Student: The target is a bacterial DUF5678 domain-containing protein: MKAIDMTPIIKKYPGYFVALSYDRKEVLGKGHTPEEALEEANKKGYKDPILTKIPNENRSYLLCSRLNSHT

The starting antibody Fv is: VH: EVQLVESGGGLVQPGGSLRLSCAASGFTSDDIDVHWVRQAPGKGLEWLGEIDTGINELDYADSVKGRFTISADTSKNTAYLQMNSLRAEDTAVYYCARWDENIRGPYLAYWGQGTLVTVSS VL: DIQMTQSPSSLSASVGDRVTITCRASQDIRNDLAWYQQKPGKAPKLLIYSASSLQSGVPSRFSGSGSGTDFTLTISSLQPEDFATYYCQQTYSSPDTFGQGTKVEIK

Backbone model:
């Protein structure tokens, strides 16, 4: 199973924490803290989402992200 | 050009069901990111929910959770709002709206014309 | 849920007046705020995104400011076509709530 493409999430939720489904294919919640993102996922009935911080969008990260998608 | 067109509104009895469609055209992405927003007569805007097929996100306002279902068919460039157990307070103009990826963030740059749903005995 | 409170609920002003509408969030939403204009019988139109960024095609007399909890939409010189209802919306946390609206009437 390949890693999920983070580019659409980075465009939409830069600097947020997001709660992902176990297979990392769905965004179940977001927040500026892990607790906020977890709470949104729990409201949807997901007990153990994967919490991850989405980096702030910047020129260096955007360039690295695009280079990675070309590998 | 870019266009969103709602359809499926009409008169329905309380307890009934209705499915609204939001047809998208002129967008370059095959993904659907559509918000549903309603406005009761003489009232303000109420956000109902969102589907984003690009990140597999699906959210509902508490006021409609359990009664309304948002779905999409990317092959038809269409989002749907399935409304069940309709009540008089669901009477409103229903809009679909979409963000513009180029302005960073989920800001609703594109709106349909709206479709009227009337729930009355 | 994040509550968005607009002030005033309505106002009357003359052509050429400076008009200020405020929007207060029940918690810090950073700059995740939009302003919309809606004329009777029409869909809303995006004016301002990210609290202060002017949407393409919107006249420069419109401006947005603020961050955190307090936000302002300003019309520097009111025109007859600006008579409408204005809404703020937060996009910080789902549900993406709107303010209750501010109706601007021309005297």
């Amino acid at each position: 199973m390949k890693a999920i493409d983070m580019t659409p999430i980075i465009k939409k939720y830069p600097g947020y924490f997001v709660a992902l489904s176990y297979d990392r294919k769905e965004v179940l919640g977001k927040g500026h803290t892990p607790e906020e993102a977890l709470e949104e996922a729990n409201k949807k009935g997901y007990k153990d989402p994967i919490l991850t911080k989405i980096p702030n969008e910047n020129r260096s990260y955007l360039l690295c992200s695009r280079l990675n998608s070309h590998t | 050009e870019v266009q969103l067109v709602e359809s499926g509104g009409g008169l329905v009895q309380p307890g009934g069901s209705l499915r609204l469609s939001c047809a998208a055209s002129g967008f370059t992405s095959d993904d659907i990111d559509v918000h549903w927003v309603r406005q009761a007569p003489g009232k303000g805007l109420e956000w109902l929910g969102e589907i984003d097929t690009g990140i597999n996100e699906l959210d509902y306002a508490d006021s409609v959770k359990g009664r309304f279902t948002i779905s999409a068919d990317t092959s038809k460039n269409t989002a749907y709002l399935q409304m069940n157990s309709l009540r008089a307070e669901d009477t409103a103009v229903y809009y679909c709206a979409r963000w513009d990826e180029n302005i960073r963030g989920p800001y609703l740059a594109y709106w349909g014309q709206g479709t009227l749903v009337t729930v009355s005995s | 849920d994040i509550q968005m409170t607009q002030s005033p609920s309505s106002l009357s002003a003359s052509v050429g007046d400076r008009v200020t509408i405020t929007c207060r969030a029940s918690q810090d939403i950073r700059n995740d705020l939009a302003w919309y204009q809606q004329k009777p019988g029409k869909a809303p139109k995006l004016l301002i995104y990210s609290a202060s960024s002017l949407q393409s095609g919107v006249p420069s007399r419109f401006s947005g400011s603020g961050s955190g909890t307090d936000f302002t939409l300003t019309i520097s010189s009111l025109q007859p076509e600006d008579f409408a209802t204005y809404y703020c919306q937060q996009t910080y946390s789902s549900p993406d709530t709107f303010g209750q609206g501010t109706k601007v009437e021309i005297k």

Tutor: All structures and binding outcomes here are computer predictions, not measurements.

Student: Numbering sequentially along the heavy (H:) and light (L:) chains, what does H:E50D/L:Y92H do?

Tutor: Predicted binding is essentially unchanged, so the start remains our reference. The shorter H:D50 loses the salt bridge to target K12. L:H92 keeps a backbone hydrogen bond to target K30 but stops packing against target H32. A new backbone bond from L:S94 to target K43 may compensate.

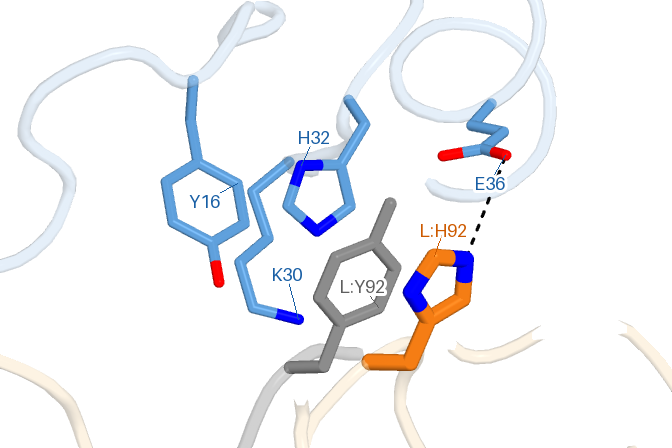
L:Y92H beside target Y16, K30, H32 and E36, with the old side chain gray, the new orange and the target blue. The close-ups each come from a single predicted structure, whose polar contacts are dashed; the text counts only contacts that most of the models share.

Student: What about H:E57Y/L:Y92T?

Tutor: This pair is predicted to boost binding and becomes the reference. H:Y57 gives up glutamate's contacts with target K12 and Y13 to lie against V27, K30 and E40, hydrogen-bonding to E40. A ring tipped with a hydroxyl plausibly suits that partly greasy, partly charged patch. L:T92 trades its old contacts for a backbone bond with target H32, so either substitution could be responsible.

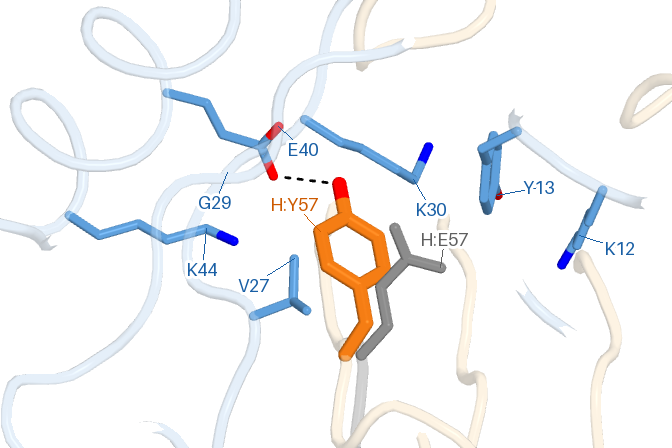
H:E57Y among target K12, Y13, V27, K30 and E40.

Student: And H:L58F/H:G105P?

Tutor: They are predicted to be tolerated, without displacing the reference. H:F58 still bonds to target K44 through its backbone, which needs no particular side chain. H:P105, lacking an amide hydrogen, loses glycine's backbone bond with target K11 and only grazes Y16.

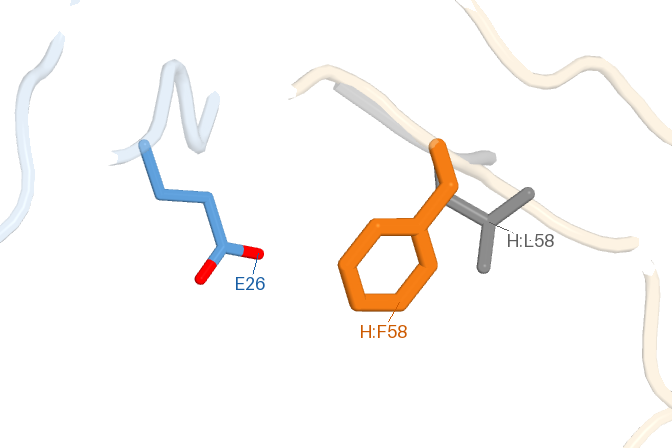
H:L58F near target E26.

Student: How does H:G105W/L:T92Y fare?

Tutor: It is expected to be a weaker binder. H:W105 replaces the backbone bond to target K11 with packing on K12, Y13 and K30, while L:Y92 rests against target H32. The pose shifts, perhaps to accommodate the bulk, and H:E50 loses its links to target Y13 and K30.

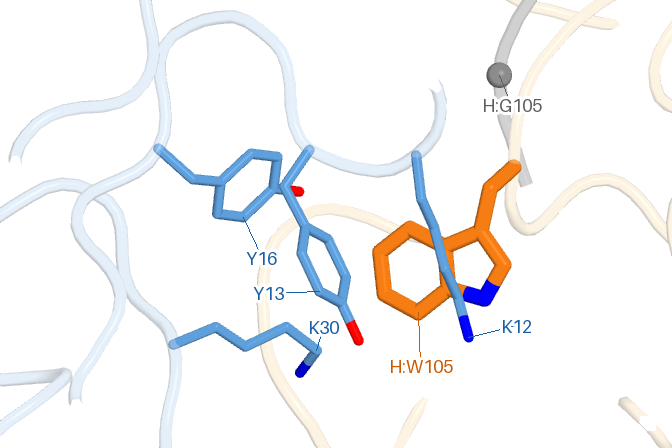
H:G105W with target K12, Y13, Y16 and K30, the old binder overlaid on the new pose.

Student: What happens with H:I55V/H:L58I?

Tutor: Predicted binding is sharply reduced. H:V55 holds target V27 but no longer reaches I4 and I9, suggesting that this hydrophobic patch needs a longer side chain. H:I58 also loses the backbone bond to target K44, and H:E50 its bridge to target K12.

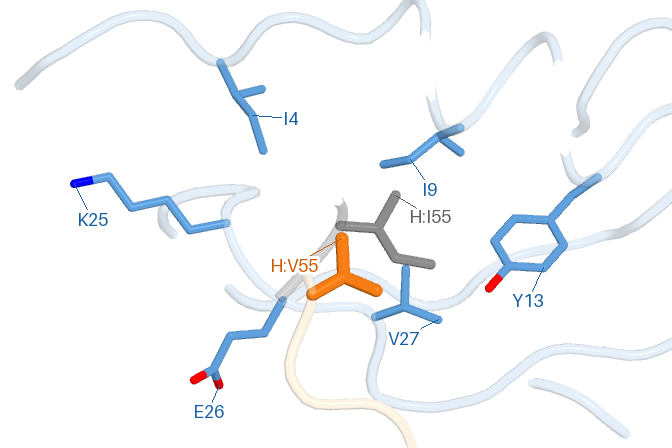
H:I55V beside target I4, I9, Y13 and V27.

Student: And the round with H:G54Y/H:N56W?

Tutor: It is predicted to be very damaging. H:Y54 gains contacts with target D5 and P8. However, H:W56, though still against target M1 and E26, loses asparagine's hydrogen bond to the K25 backbone, and salt bridges to target K30 and K44 disappear. Extra packing apparently cannot repay those polar losses.

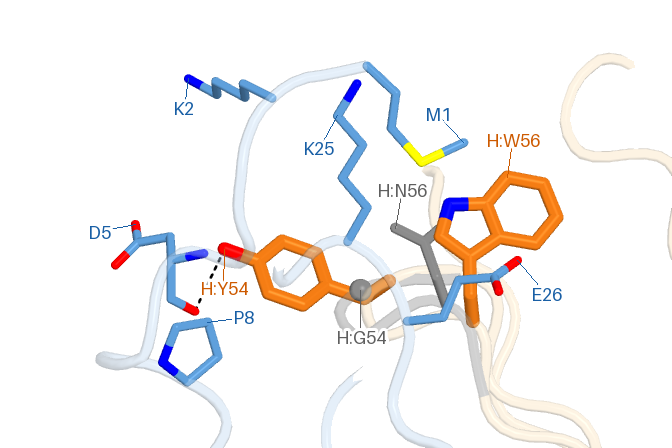
H:G54Y/H:N56W with target M1, D5, P8, K25 and E26.

Student: What of H:E50R/H:D52Q?

Tutor: This is expected to be a far weaker binder. Both acids pair with target K12 in the reference, and H:E50 also with target K30. The variant has no reliable pose, but reversing one charge and removing another beside lysines is probably unfavorable.

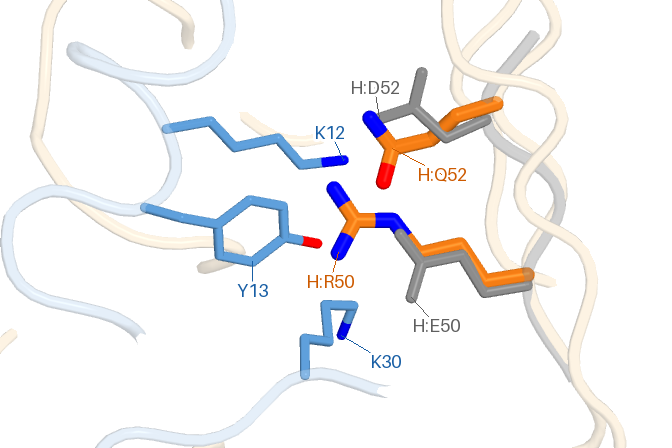
H:E50R/H:D52Q overlaid on the reference pose, near target K12, Y13 and K30.

Student: How about H:L58V/L:S94Y?

Tutor: They are predicted to diminish binding greatly. In the reference, the H:L58 backbone bonds to target K44, and L:S94 just brushes target K30 and E40. Tyrosine might crowd that spot, but the variant's placement is too uncertain for contacts to explain the result.

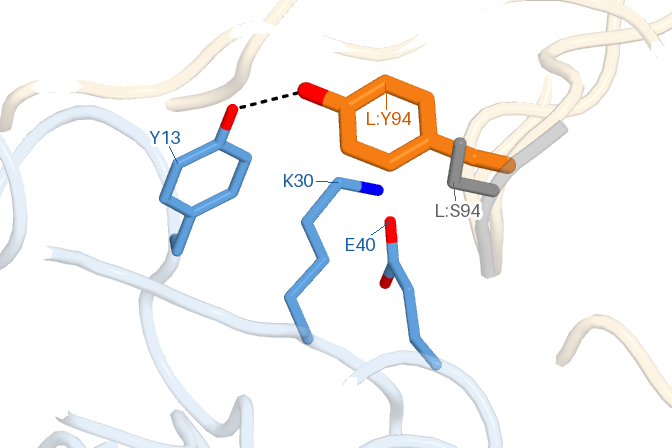
L:S94Y near target Y13, K30 and E40.

Student: And H:W99V/H:R104K?

Tutor: Predicted binding is much reduced. H:V99 loses tryptophan's packing against target K11 and K12, and H:K104 loses arginine's contacts with target P14 and the target N56 backbone. H:E50 also lets go of target K12, so a looser hold around that lysine may contribute.

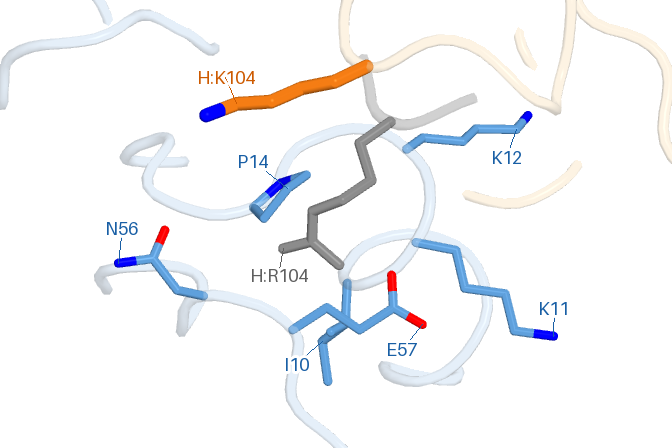
H:R104K with target K11, K12, P14 and N56.

Student: What does H:R104K/L:S93R give?

Tutor: This combination is predicted to be advantageous and is the new reference. L:R93 keeps serine's packing on target E36 and adds a salt bridge to E39, a good charge match for this acidic helix. Elsewhere, H:D31 pairs with target K2, though close to the like-charged D5, and H:G54 bonds to the target D5 backbone. H:K104 again sheds arginine's contacts, making L:R93 the likelier contributor, although it is not tested alone.

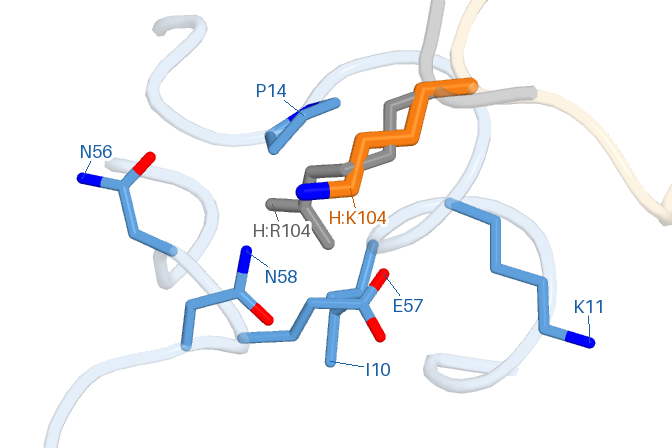
H:R104K with target K11, P14, N56 and E57.

Student: What comes of H:D31G/H:N56D?

Tutor: They are predicted to diminish binding severely. H:G31 forfeits the bridge to target K2. H:D56 loses target M1 and the bond to the K25 backbone, plausibly because aspartate lacks asparagine's hydrogen-bond donor. It also puts a negative charge against target E26.

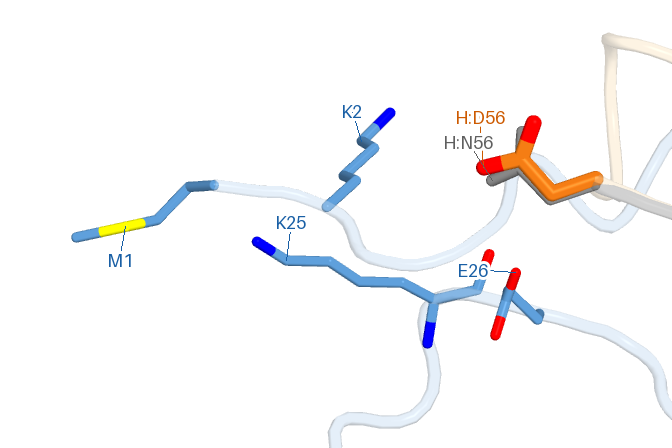
H:N56D beside target M1, K2, K25 and E26.

Student: And H:D31P/H:D52L/L:R93Q/L:S94G?

Tutor: That variant is expected to be a much weaker binder. The first three substitutions remove salt bridges to target K2, K12 and E39 respectively, and L:G94 makes no lasting contact. H:D33 and H:E50 lose their bridges to target K12 too. New backbone bonds to that lysine seem a poor replacement for charge pairing.

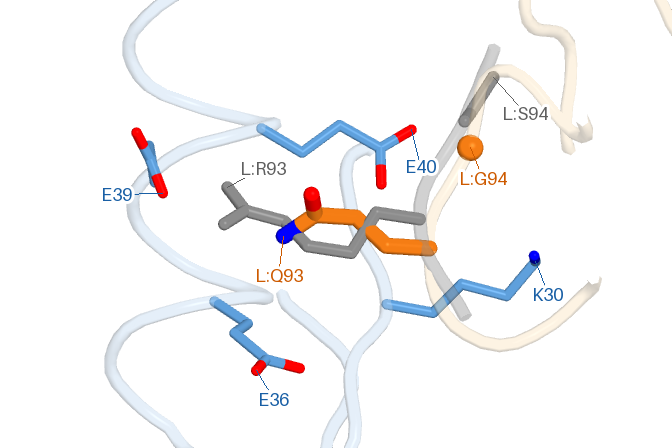
L:R93Q/L:S94G near target K30, E36, E39 and E40.

Student: How does H:D33Q/H:Y57G/L:R30E/L:T92R do?

Tutor: It is predicted to be highly damaging. With no dependable pose, only the reference offers clues. The substitutions remove an acid paired with target K12, strip the ring from target V27, K30 and E40, and turn target E36's partner, L:R30, negative. L:T92 has little contact to lose.

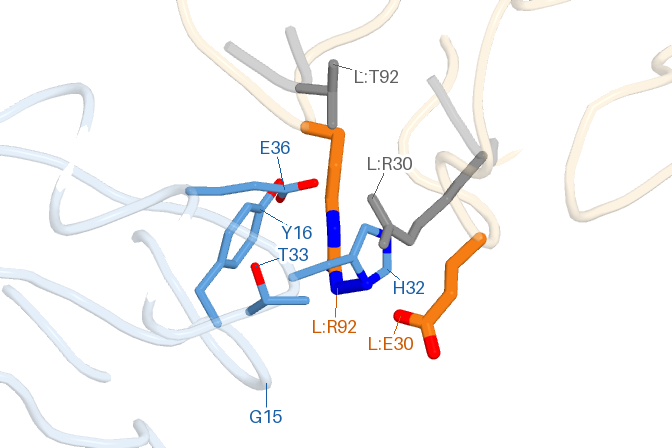
L:R30E/L:T92R with target Y16, H32, T33 and E36.

Student: What about H:G54A/H:I55M/H:W99T/H:K104R?

Tutor: Predicted binding is improved, and all four pass into the reference. H:A54 keeps the backbone bond with target D5 and adds packing on P8. The flexible H:M55 retains target I9 and V27, exchanging I4 for Y13 and K30. H:T99 replaces tryptophan's packing with a hydrogen bond to target K12, which valine's side chain cannot offer, and H:R104 regains target P14. The gain comes despite H:E50 losing its bridge to target K12, and cannot be assigned to one substitution.

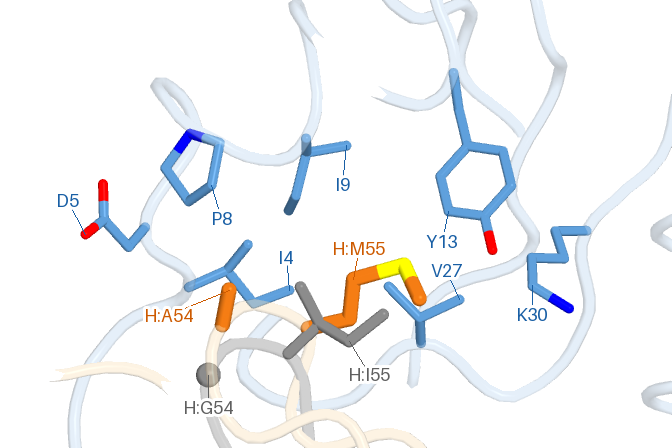
H:G54A/H:I55M among target D5, P8, I9, Y13, V27 and K30.

Student: And H:D33Y/H:Y57D?

Tutor: Predicted binding is greatly reduced. The variant cannot be placed with confidence, so any reason is inferred. H:Y33 removes a charge partner of target K12, while H:D57 would put an acid beside target E40, where tyrosine packs and hydrogen-bonds.

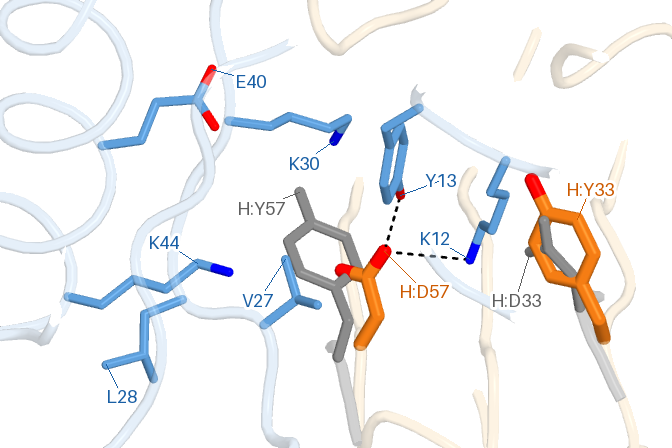
H:D33Y/H:Y57D with target K12, V27, K30 and E40.

Student: What happens with H:A54L/H:L58I/H:R104K/L:T92Y?

Tutor: This is expected to be a weaker binder, so the reference stands. H:L54 packs against target P8 and I9 but loses the D5 backbone bond, and H:D31 parts from target K2. Those losses may outweigh new bonds from H:K104 to target E57 and from L:Y92 to target E36. H:I58 keeps its backbone bond to target K44 here.

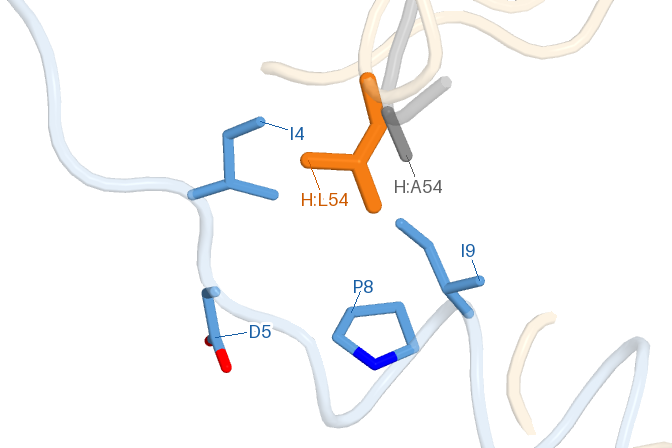
H:A54L beside target I4, D5, P8 and I9.

Student: Which design is best overall?

Tutor: The one carrying H:G54A/H:I55M/H:E57Y/H:W99T/L:Y92T/L:S93R. It is expected to be a far stronger binder than the start, with a confidently modelled interface: VH: EVQLVESGGGLVQPGGSLRLSCAASGFTSDDIDVHWVRQAPGKGLEWLGEIDTAMNYLDYADSVKGRFTISADTSKNTAYLQMNSLRAEDTAVYYCARTDENIRGPYLAYWGQGTLVTVSS VL: DIQMTQSPSSLSASVGDRVTITCRASQDIRNDLAWYQQKPGKAPKLLIYSASSLQSGVPSRFSGSGSGTDFTLTISSLQPEDFATYYCQQTTRSPDTFGQGTKVEIK

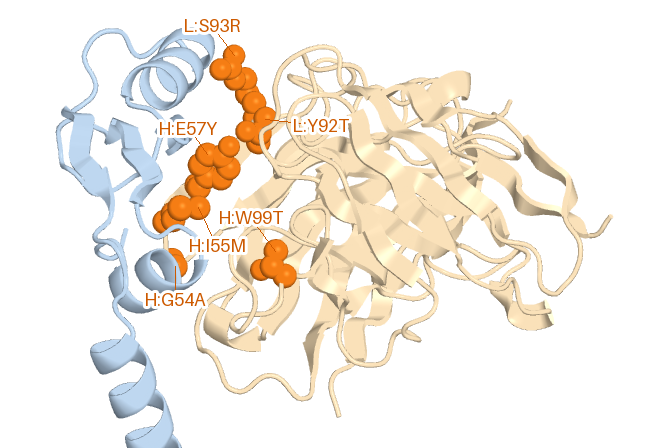
The final complex, with the target pale blue, the binder pale orange and side chains differing from the start as orange spheres.

Student: So what does this target want from a binder?

Tutor: Since substitutions come in groups, these lessons are inferences. The predictions favor acids at H:33 and H:52 around target K12, with threonine at H:99 adding a hydrogen bond, and another acid at H:31 for target K2. In the light chain, they favor arginines at L:30 and L:93 facing target E36 and E39.

CDR-H2 carries much of the modelled interface. There the predictions favor a small residue at H:54 that preserves the backbone bond to target D5, and a long hydrophobic one at H:55 against target I9 and V27. They also favor asparagine at H:56 for the target K25 backbone, and tyrosine at H:57 across target V27, K30 and E40.

They disfavor stripping the acids around target K12, placing acids beside target E26, E36 or E40, shortening H:55, and adding bulky side chains at H:54, H:56 or H:105. At those last three sites, bulk repeatedly comes with a lost hydrogen bond and weaker predicted binding.